# Redesigning a minibinder against Cas2

The target is the bacterial CRISPR-associated endoribonuclease Cas2.

Target sequence: MLYVVAYDVCSPRRLSRIHKFLKDFGVPVQYSVFECDLDLEQINKMIAGIKDILDLEEDSLIVYPVCRECRPKISIAGQGYIWIDKEFWVY

Starting binder: SGIEVLSFDGDAMRVRARYYDVAMTARPARSERGRDVLRIRSRVTPRPGARPLSGPTEFQQNFPGVALSDRAAVRAAFERNARFLVKALDVQQ

Structure prediction before any mutation:
Amino acid sequence: MLYVVAYDVCSPRRLSRIHKFLKDFGVPVQYSVFECDLDLEQINKMIAGIKDILDLEEDSLIVYPVCRECRPKISIAGQGYIWIDKEFWVY
Amino acid sequence: SGIEVLSFDGDAMRVRARYYDVAMTARPARSERGRDVLRIRSRVTPRPGARPLSGPTEFQQNFPGVALSDRAAVRAAFERNARFLVKALDVQQ
Repeated sequence: MLYVVAYDVCSPRRLSRIHKFLKDFGVPVQYSVFECDLDLEQINKMIAGIKDILDLEEDSLIVYPVCRECRPKISIAGQGYIWIDKEFWVY
Repeated sequence: SGIEVLSFDGDAMRVRARYYDVAMTARPARSERGRDVLRIRSRVTPRPGARPLSGPTEFQQNFPGVALSDRAAVRAAFERNARFLVKALDVQQ
């Protein structure tokens, strides 16, 4: 599944580390935004690595599903969608 | 990622961007680690002619060390939050 991964990182050191890390999972599409085409195992590995890099009390992270074929009815099915409250989950 | 502030009344802000409107509210809260935070809850609505969002339309973000009584810091947190959401979501357009 295709995901947008966006971050807002307060530390230059963590910013450099997250950018380098995300290159293993996807391509940068603009400043602090990646597109990543990942299966379930890959997304779980990515999240684990992000948690090792970011300070989720200070930093912000969004992993957002993107699907050109996803119409409004698919959006309705997203009750378990990821919500960034410094505690990050991907479904 | 330019935003236009439509309204700000201390604990709520509405902004307009190229493809989205973002309505935000803020309240004091505590993080899971027990820090005092400003919690901003956002609702994102595509503007007429924009593609629908492919996932959640509501978001929540904590801003540690921002007191609701500090109007300048609250305004800055709202604007930072709005710019972050718009940046993340613009890639779908």

Every structure and binding outcome here is a computed prediction rather than a measurement.

## Round 1: Glu58 and Phe84

Changing the binder's glutamate 58 to lysine and phenylalanine 84 to asparagine is expected to weaken the complex greatly. Glu58 has no lasting partner on Cas2, but Phe84 reaches from the binder's helix onto the target's Ala6, Tyr7, Asp8, Ser60, Leu61 and Ile62. The variant cannot be placed reliably. A small, polar asparagine probably covers that patch poorly, though the changes are not tested separately.

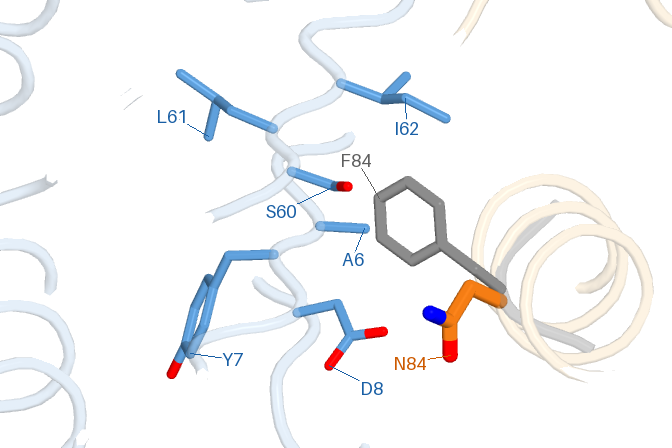
Phenylalanine 84 to asparagine, overlaid on the earlier pose, with the old side chain gray, the new one orange and target residues including Ala6 and Ile62 blue. These views use one predicted model apiece and draw its polar contacts as dashes; the text follows the consensus of the predictions, so the two can differ.

## Round 2: Gly55 and Ala88

In this binder, changing glycine 55 to tryptophan and alanine 88 to methionine sharply reduces predicted binding. Gly55, in a loop, hydrogen-bonds through its backbone to Cas2's Tyr64, while Ala88, on the helix, grazes the target's Val4, Ala6 and Ile62. No dependable binding arrangement emerges afterward, perhaps because one or both sites lack room for a bulky side chain.

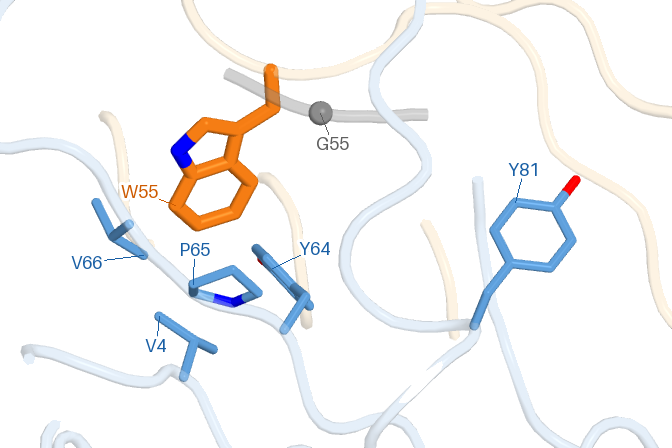
Glycine 55 to tryptophan, with target residues including Tyr64, Pro65 and Val66.

## Round 3: Ser31

If the binder's serine 31 changes to threonine, the complex is predicted to form less readily. This strand position keeps its hydrogen bond to Cas2's Glu57 and now also rests against it, as does the binder's Arg35 after the binder repositions. These added contacts do not explain the loss.

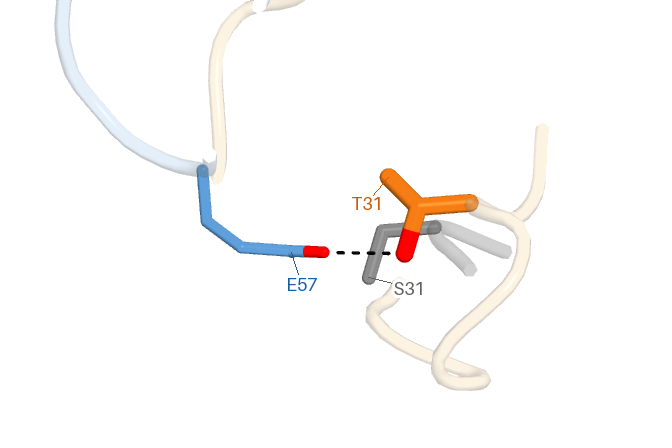
Serine 31 to threonine, with the target's Glu57.

## Round 4: Gln61 and Asn62

Basically, changing glutamine 61 to glutamate and asparagine 62 to leucine pushes predicted binding far downward. These binder strand residues originally hydrogen-bond to Cas2's Ser60 and Asp85, respectively, and the variant's placement is uncertain. Leucine's side chain cannot hydrogen-bond, and glutamate brings negative charge toward an acidic part of the target, so either could contribute.

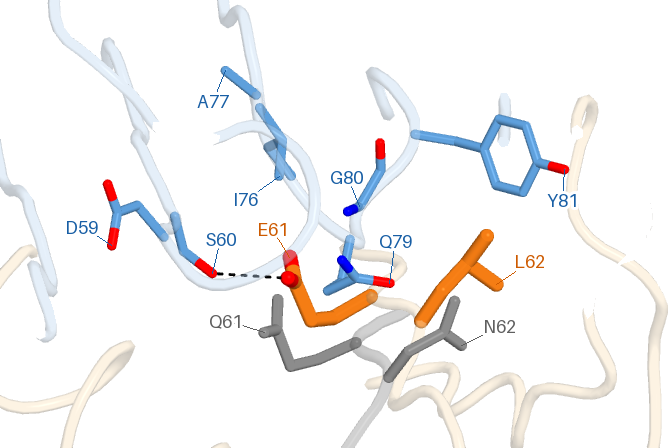
Glutamine 61 to glutamate and asparagine 62 to leucine, with target residues including Asp59 and Ser60.

## Round 5: Gly2 and Gln61

Changing the binder's glycine 2 to alanine and glutamine 61 to arginine is expected to strengthen the complex. Position 2 has no regular partner either way. Arg61 trades glutamine's hydrogen bond to Cas2's Ser60 for a salt bridge to the target's Asp8, and lies against both residues. The binder also resettles, bringing its Pro64 against Cas2's Glu58 and its Lys87 against Cas2's Gln30.

A long, positive side chain plausibly suits this acidic neighborhood, although arginine's effect is not isolated. Both changes carry forward, and this variant replaces the starting design as the incumbent.

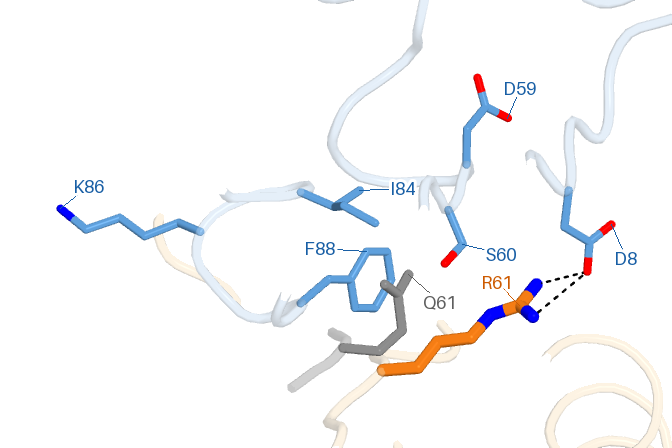
Glutamine 61 to arginine, with target residues including Asp8, Asp59 and Ser60.

## Round 6: Arg61 and Phe84

In the incumbent, changing arginine 61 to glutamine and phenylalanine 84 to tyrosine greatly reduces modelled binding. Arg61's salt bridge to Cas2's Asp8 and Phe84's broad contact beside it give way to an unresolved arrangement. The starting design docks with Gln61, which casts suspicion on tyrosine's extra hydroxyl, though losing the charge may also matter.

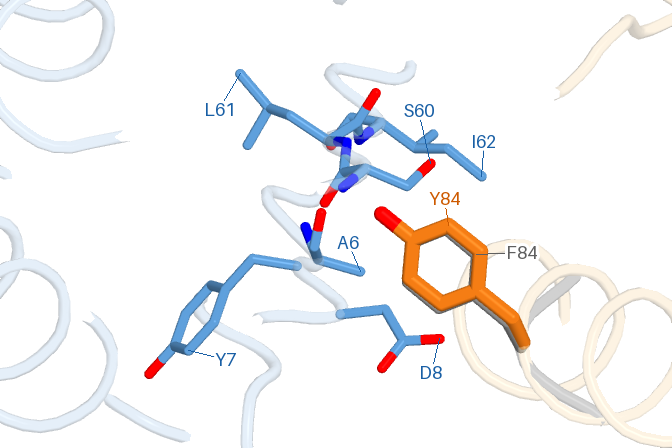
Phenylalanine 84 to tyrosine, overlaid on the earlier pose, with target residues including Ala6, Asp8 and Ile62.

## Round 7: Phe84 and Leu89

If the binder's phenylalanine 84 changes to tyrosine and leucine 89 to glutamine, the complex is predicted to form far less readily. In the incumbent, Phe84 covers the patch around Cas2's Ala6 and Ile62, and Leu89 leans on the target's Tyr64. Even with Arg61 retained, the variant finds no convincing fit. Both changes add polar groups that may be costly to bury.

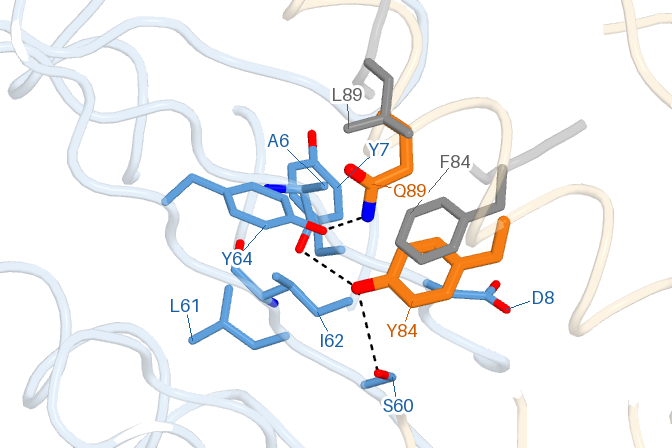
Phenylalanine 84 to tyrosine and leucine 89 to glutamine, with target residues including Ala6, Ile62 and Tyr64.

## Round 8: Arg33 and Ala88

Changing the binder's arginine 33 to asparagine and alanine 88 to serine pushes computed binding steeply downward. Loop residue 33 goes from resting on Cas2's Glu57 to hydrogen-bonding with it. Ser88, like alanine, only skims the target's Val4, Ala6 and Ile62, nonpolar company that may suit a hydroxyl poorly.

The binder also moves, and its Ser31, Pro56 and Pro64 lose their respective interactions with Cas2's Glu57, Tyr91 and Glu58. Either change could be responsible.

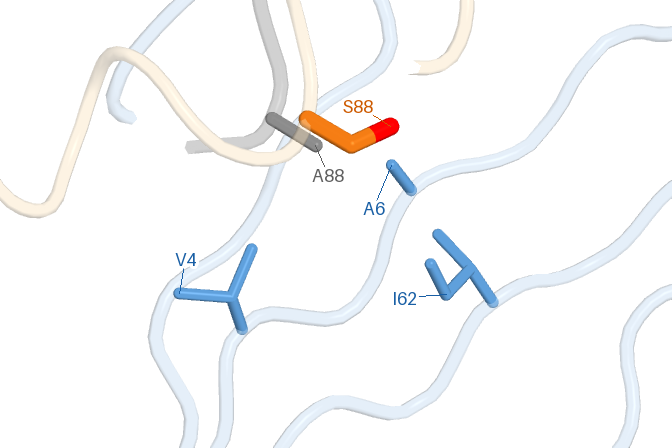
Alanine 88 to serine, with the target's Val4, Ala6 and Ile62.

## Round 9: Val91 and Gln92

Changing valine 91 to aspartate and glutamine 92 to glutamate, at the end of the binder's helix, is expected to weaken the complex severely. Asp91 stays against Cas2's Val4 and Glu35, probably repelling the latter, and lacks valine's backbone hydrogen bond to the target's Arg68. Glu92 keeps contact with Cas2's Tyr64 but leaves Val66.

The binder is displaced, and other losses include its Ser54 hydrogen bond to the backbone of Cas2's Pro65. Paired acids seem a poor match for this nonpolar and acidic surface.

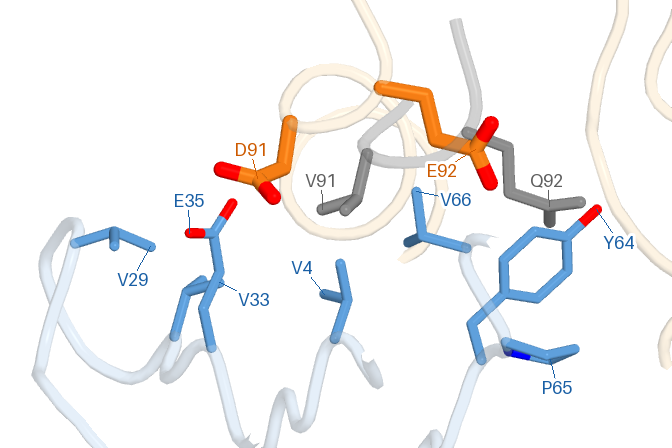
Valine 91 to aspartate and glutamine 92 to glutamate, with target residues including Val4, Glu35 and Tyr64.

## Round 10: Glu32 and Asn81

In this binder, changing glutamate 32 to arginine and asparagine 81 to glutamine boosts predicted binding. Loop residue 32 gives up a salt bridge with Cas2's Lys86 and now just brushes the target's Glu57. Helix position 81 has no consistent partner before or after, and the binder's Lys87 leaves Cas2's Gln30.

The contacts do not explain the gain, although a positive charge may suit the nearby acids. Both changes join the incumbent.

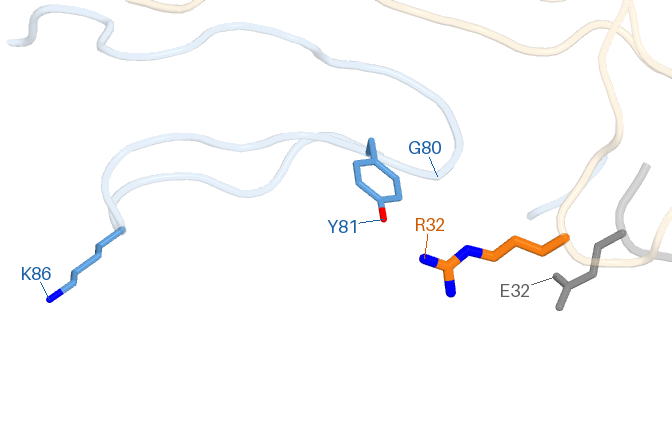
Glutamate 32 to arginine, with the target's Gly80, Tyr81 and Lys86.

## Round 11: Leu85 and Gln92

If the binder's leucine 85 changes to alanine and glutamine 92 to methionine, the complex is expected to form much less readily. Met92 reaches Cas2's Tyr64 and Val66, where the incumbent's glutamine meets only Tyr64. Ala85 loses leucine's faint contact with the target's Ile62.

The binder's Phe84 and Ala88 gain packing, but its Lys87 loses a hydrogen bond to the backbone of Cas2's Tyr31. Leu85 might help seat the helix, though these contacts leave the cause open.

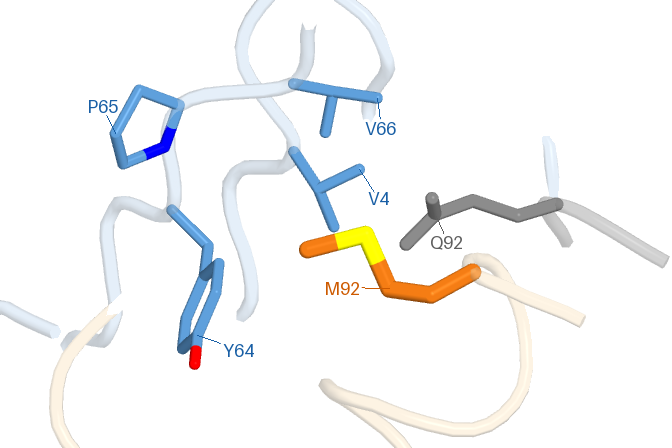
Glutamine 92 to methionine, with the target's Val4, Tyr64, Pro65 and Val66.

## Round 12: Gln92

Basically, changing the binder's glutamine 92 to leucine pushes predicted binding upward. Leu92 sits against Cas2's Val66 as well as Tyr64, and the binder's Ser54 gains contact with the target's Arg68. Leucine's nonpolar shape probably suits the aromatic ring and valine beside it. Methionine reaches the same partners, so the previous result may reflect its different shape or the accompanying Ala85. Leu92 enters the incumbent.

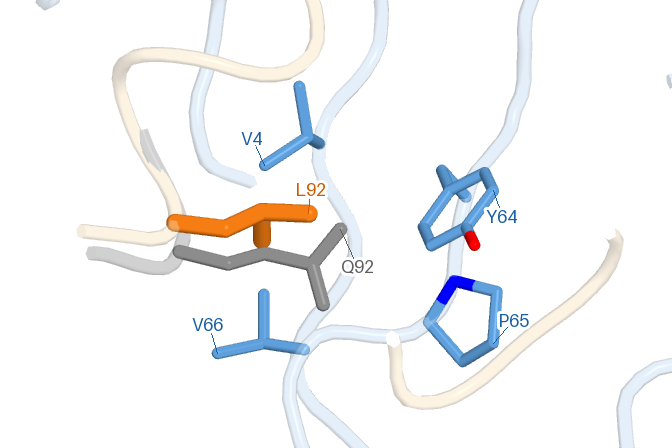
Glutamine 92 to leucine, with the target's Val4, Tyr64, Pro65 and Val66.

## Round 13: Leu53

Changing the binder's leucine 53 to proline is expected to weaken the complex. Leucine extends from its loop onto Cas2's Tyr64, which proline scarcely reaches, and neighboring Ser54 loses contact with the target's Arg68. Proline's shorter reach and constrained backbone are both plausible causes.

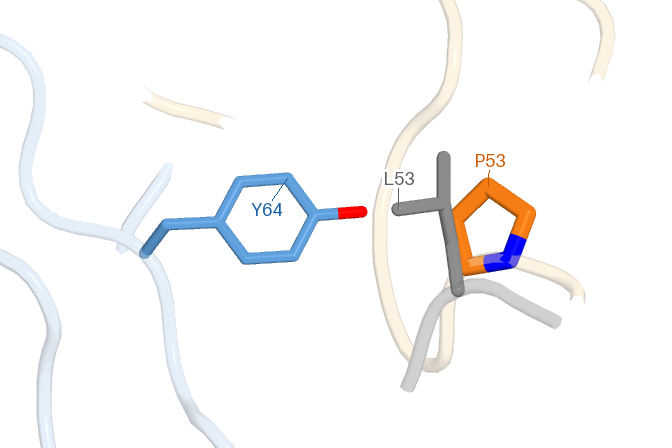
Leucine 53 to proline, with the target's Tyr64.

## Round 14: Leu89

In this binder, changing leucine 89 to asparagine greatly reduces computed binding. Leucine's packing against Cas2's Tyr64 dwindles to a glancing contact. The binder reorients, and its Gly55 and Pro56 lose their backbone hydrogen bonds to that tyrosine. New contacts from the binder's Arg61, Pro64 and Ala88 apparently fail to compensate. This lone change suggests that nonpolar bulk at 89 helps hold the surrounding interface in place.

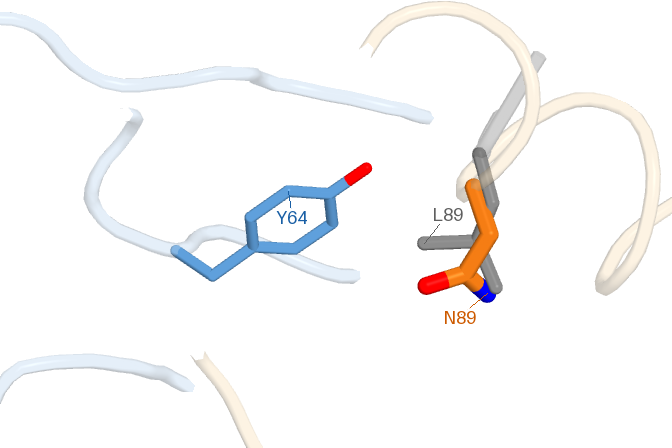
Leucine 89 to asparagine, with the target's Tyr64.

## Round 15: Arg39 and Glu58

If the binder's arginine 39 changes to histidine and glutamate 58 to glutamine, the complex is predicted to form about as readily. Position 39 has no stable contact either way, and position 58 loses only a marginal one with Cas2's Tyr91. Both strand positions appear peripheral, and the incumbent stays.

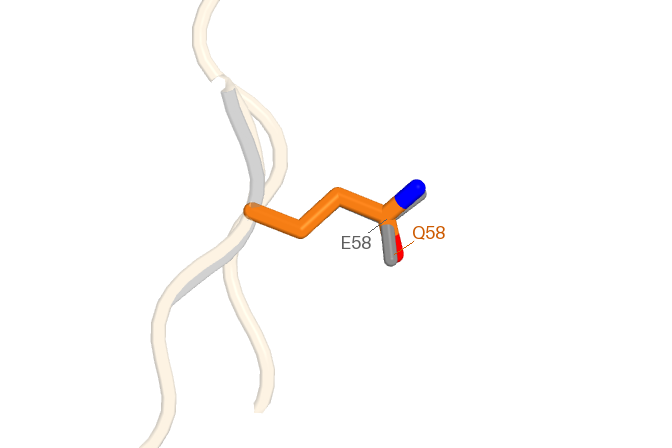
Glutamate 58 to glutamine, with the old binder overlaid on the new pose and no target residue near enough to draw.

## Round 16: Pro56 and Phe84

Changing the binder's proline 56 to methionine and phenylalanine 84 to leucine pushes modelled binding far downward. Met56 preserves the interactions with Cas2's Tyr64 but exchanges the target's Trp83 for Tyr91. Leu84 covers most of phenylalanine's patch but misses Cas2's Ser60.

The binder's Arg80 gains packing against the target's Asp8, while its Ser54 and Phe59 lose their respective interactions with Cas2's Pro65 and Ile62. A looser loop, a smaller side chain at 84, or both could account for the drop.

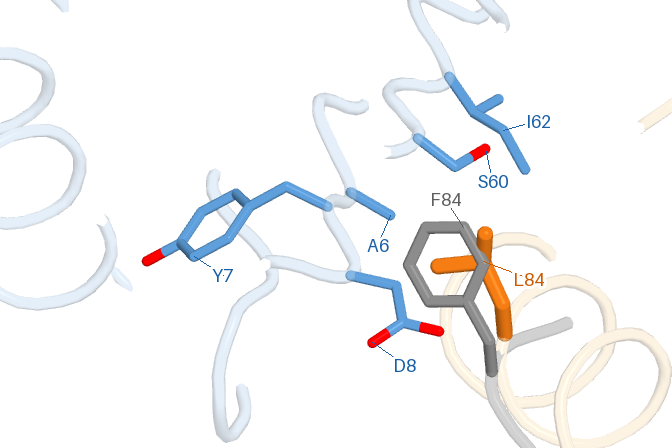
Phenylalanine 84 to leucine, with the target's Ala6, Tyr7, Asp8, Ser60 and Ile62.

## The resulting design

The best design is the incumbent from round 12, predicted to bind far better than the start. It carries glycine 2 to alanine, glutamate 32 to arginine, glutamine 61 to arginine, asparagine 81 to glutamine and glutamine 92 to leucine, and its interface is modelled with confidence.

Final binder: SAIEVLSFDGDAMRVRARYYDVAMTARPARSRRGRDVLRIRSRVTPRPGARPLSGPTEFQRNFPGVALSDRAAVRAAFERQARFLVKALDVLQ

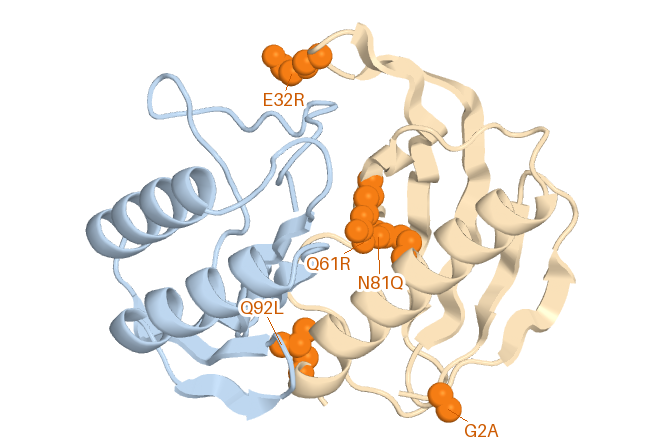
The final complex, with Cas2 pale blue, the binder pale orange and side chains that differ from the start as orange spheres.

## What Cas2 wants from a binder

The predictions favor a nonpolar center. Phenylalanine at binder position 84 covers the target's surface around Ala6 and Ile62, and Val91 meets Cas2's Val4 and Val33. The binder's Leu53, Pro56, Phe59, Leu89 and Leu92 gather around Cas2's Tyr64, which also hydrogen-bonds to the backbone of binder residues Gly55 and Pro56. Single changes support leucine at 53, 89 and 92.

Around that center, the predictions favor positive side chains facing the target's acids. The binder's Arg61 and Arg80 pair with Cas2's Asp8, its Arg35 with Cas2's Glu58 and, in the final model, its Arg32 with Cas2's Glu87. Serine is preferred to threonine at binder position 31, opposite the target's Glu57.

The predictions argue against proline at binder position 53 and polar amides at 89. With less certainty, because the changes come in pairs, they also discourage replacing Phe84, adding acids at 61, 91 or 92, trimming Leu85, and disturbing Gly55, Pro56 or Ala88.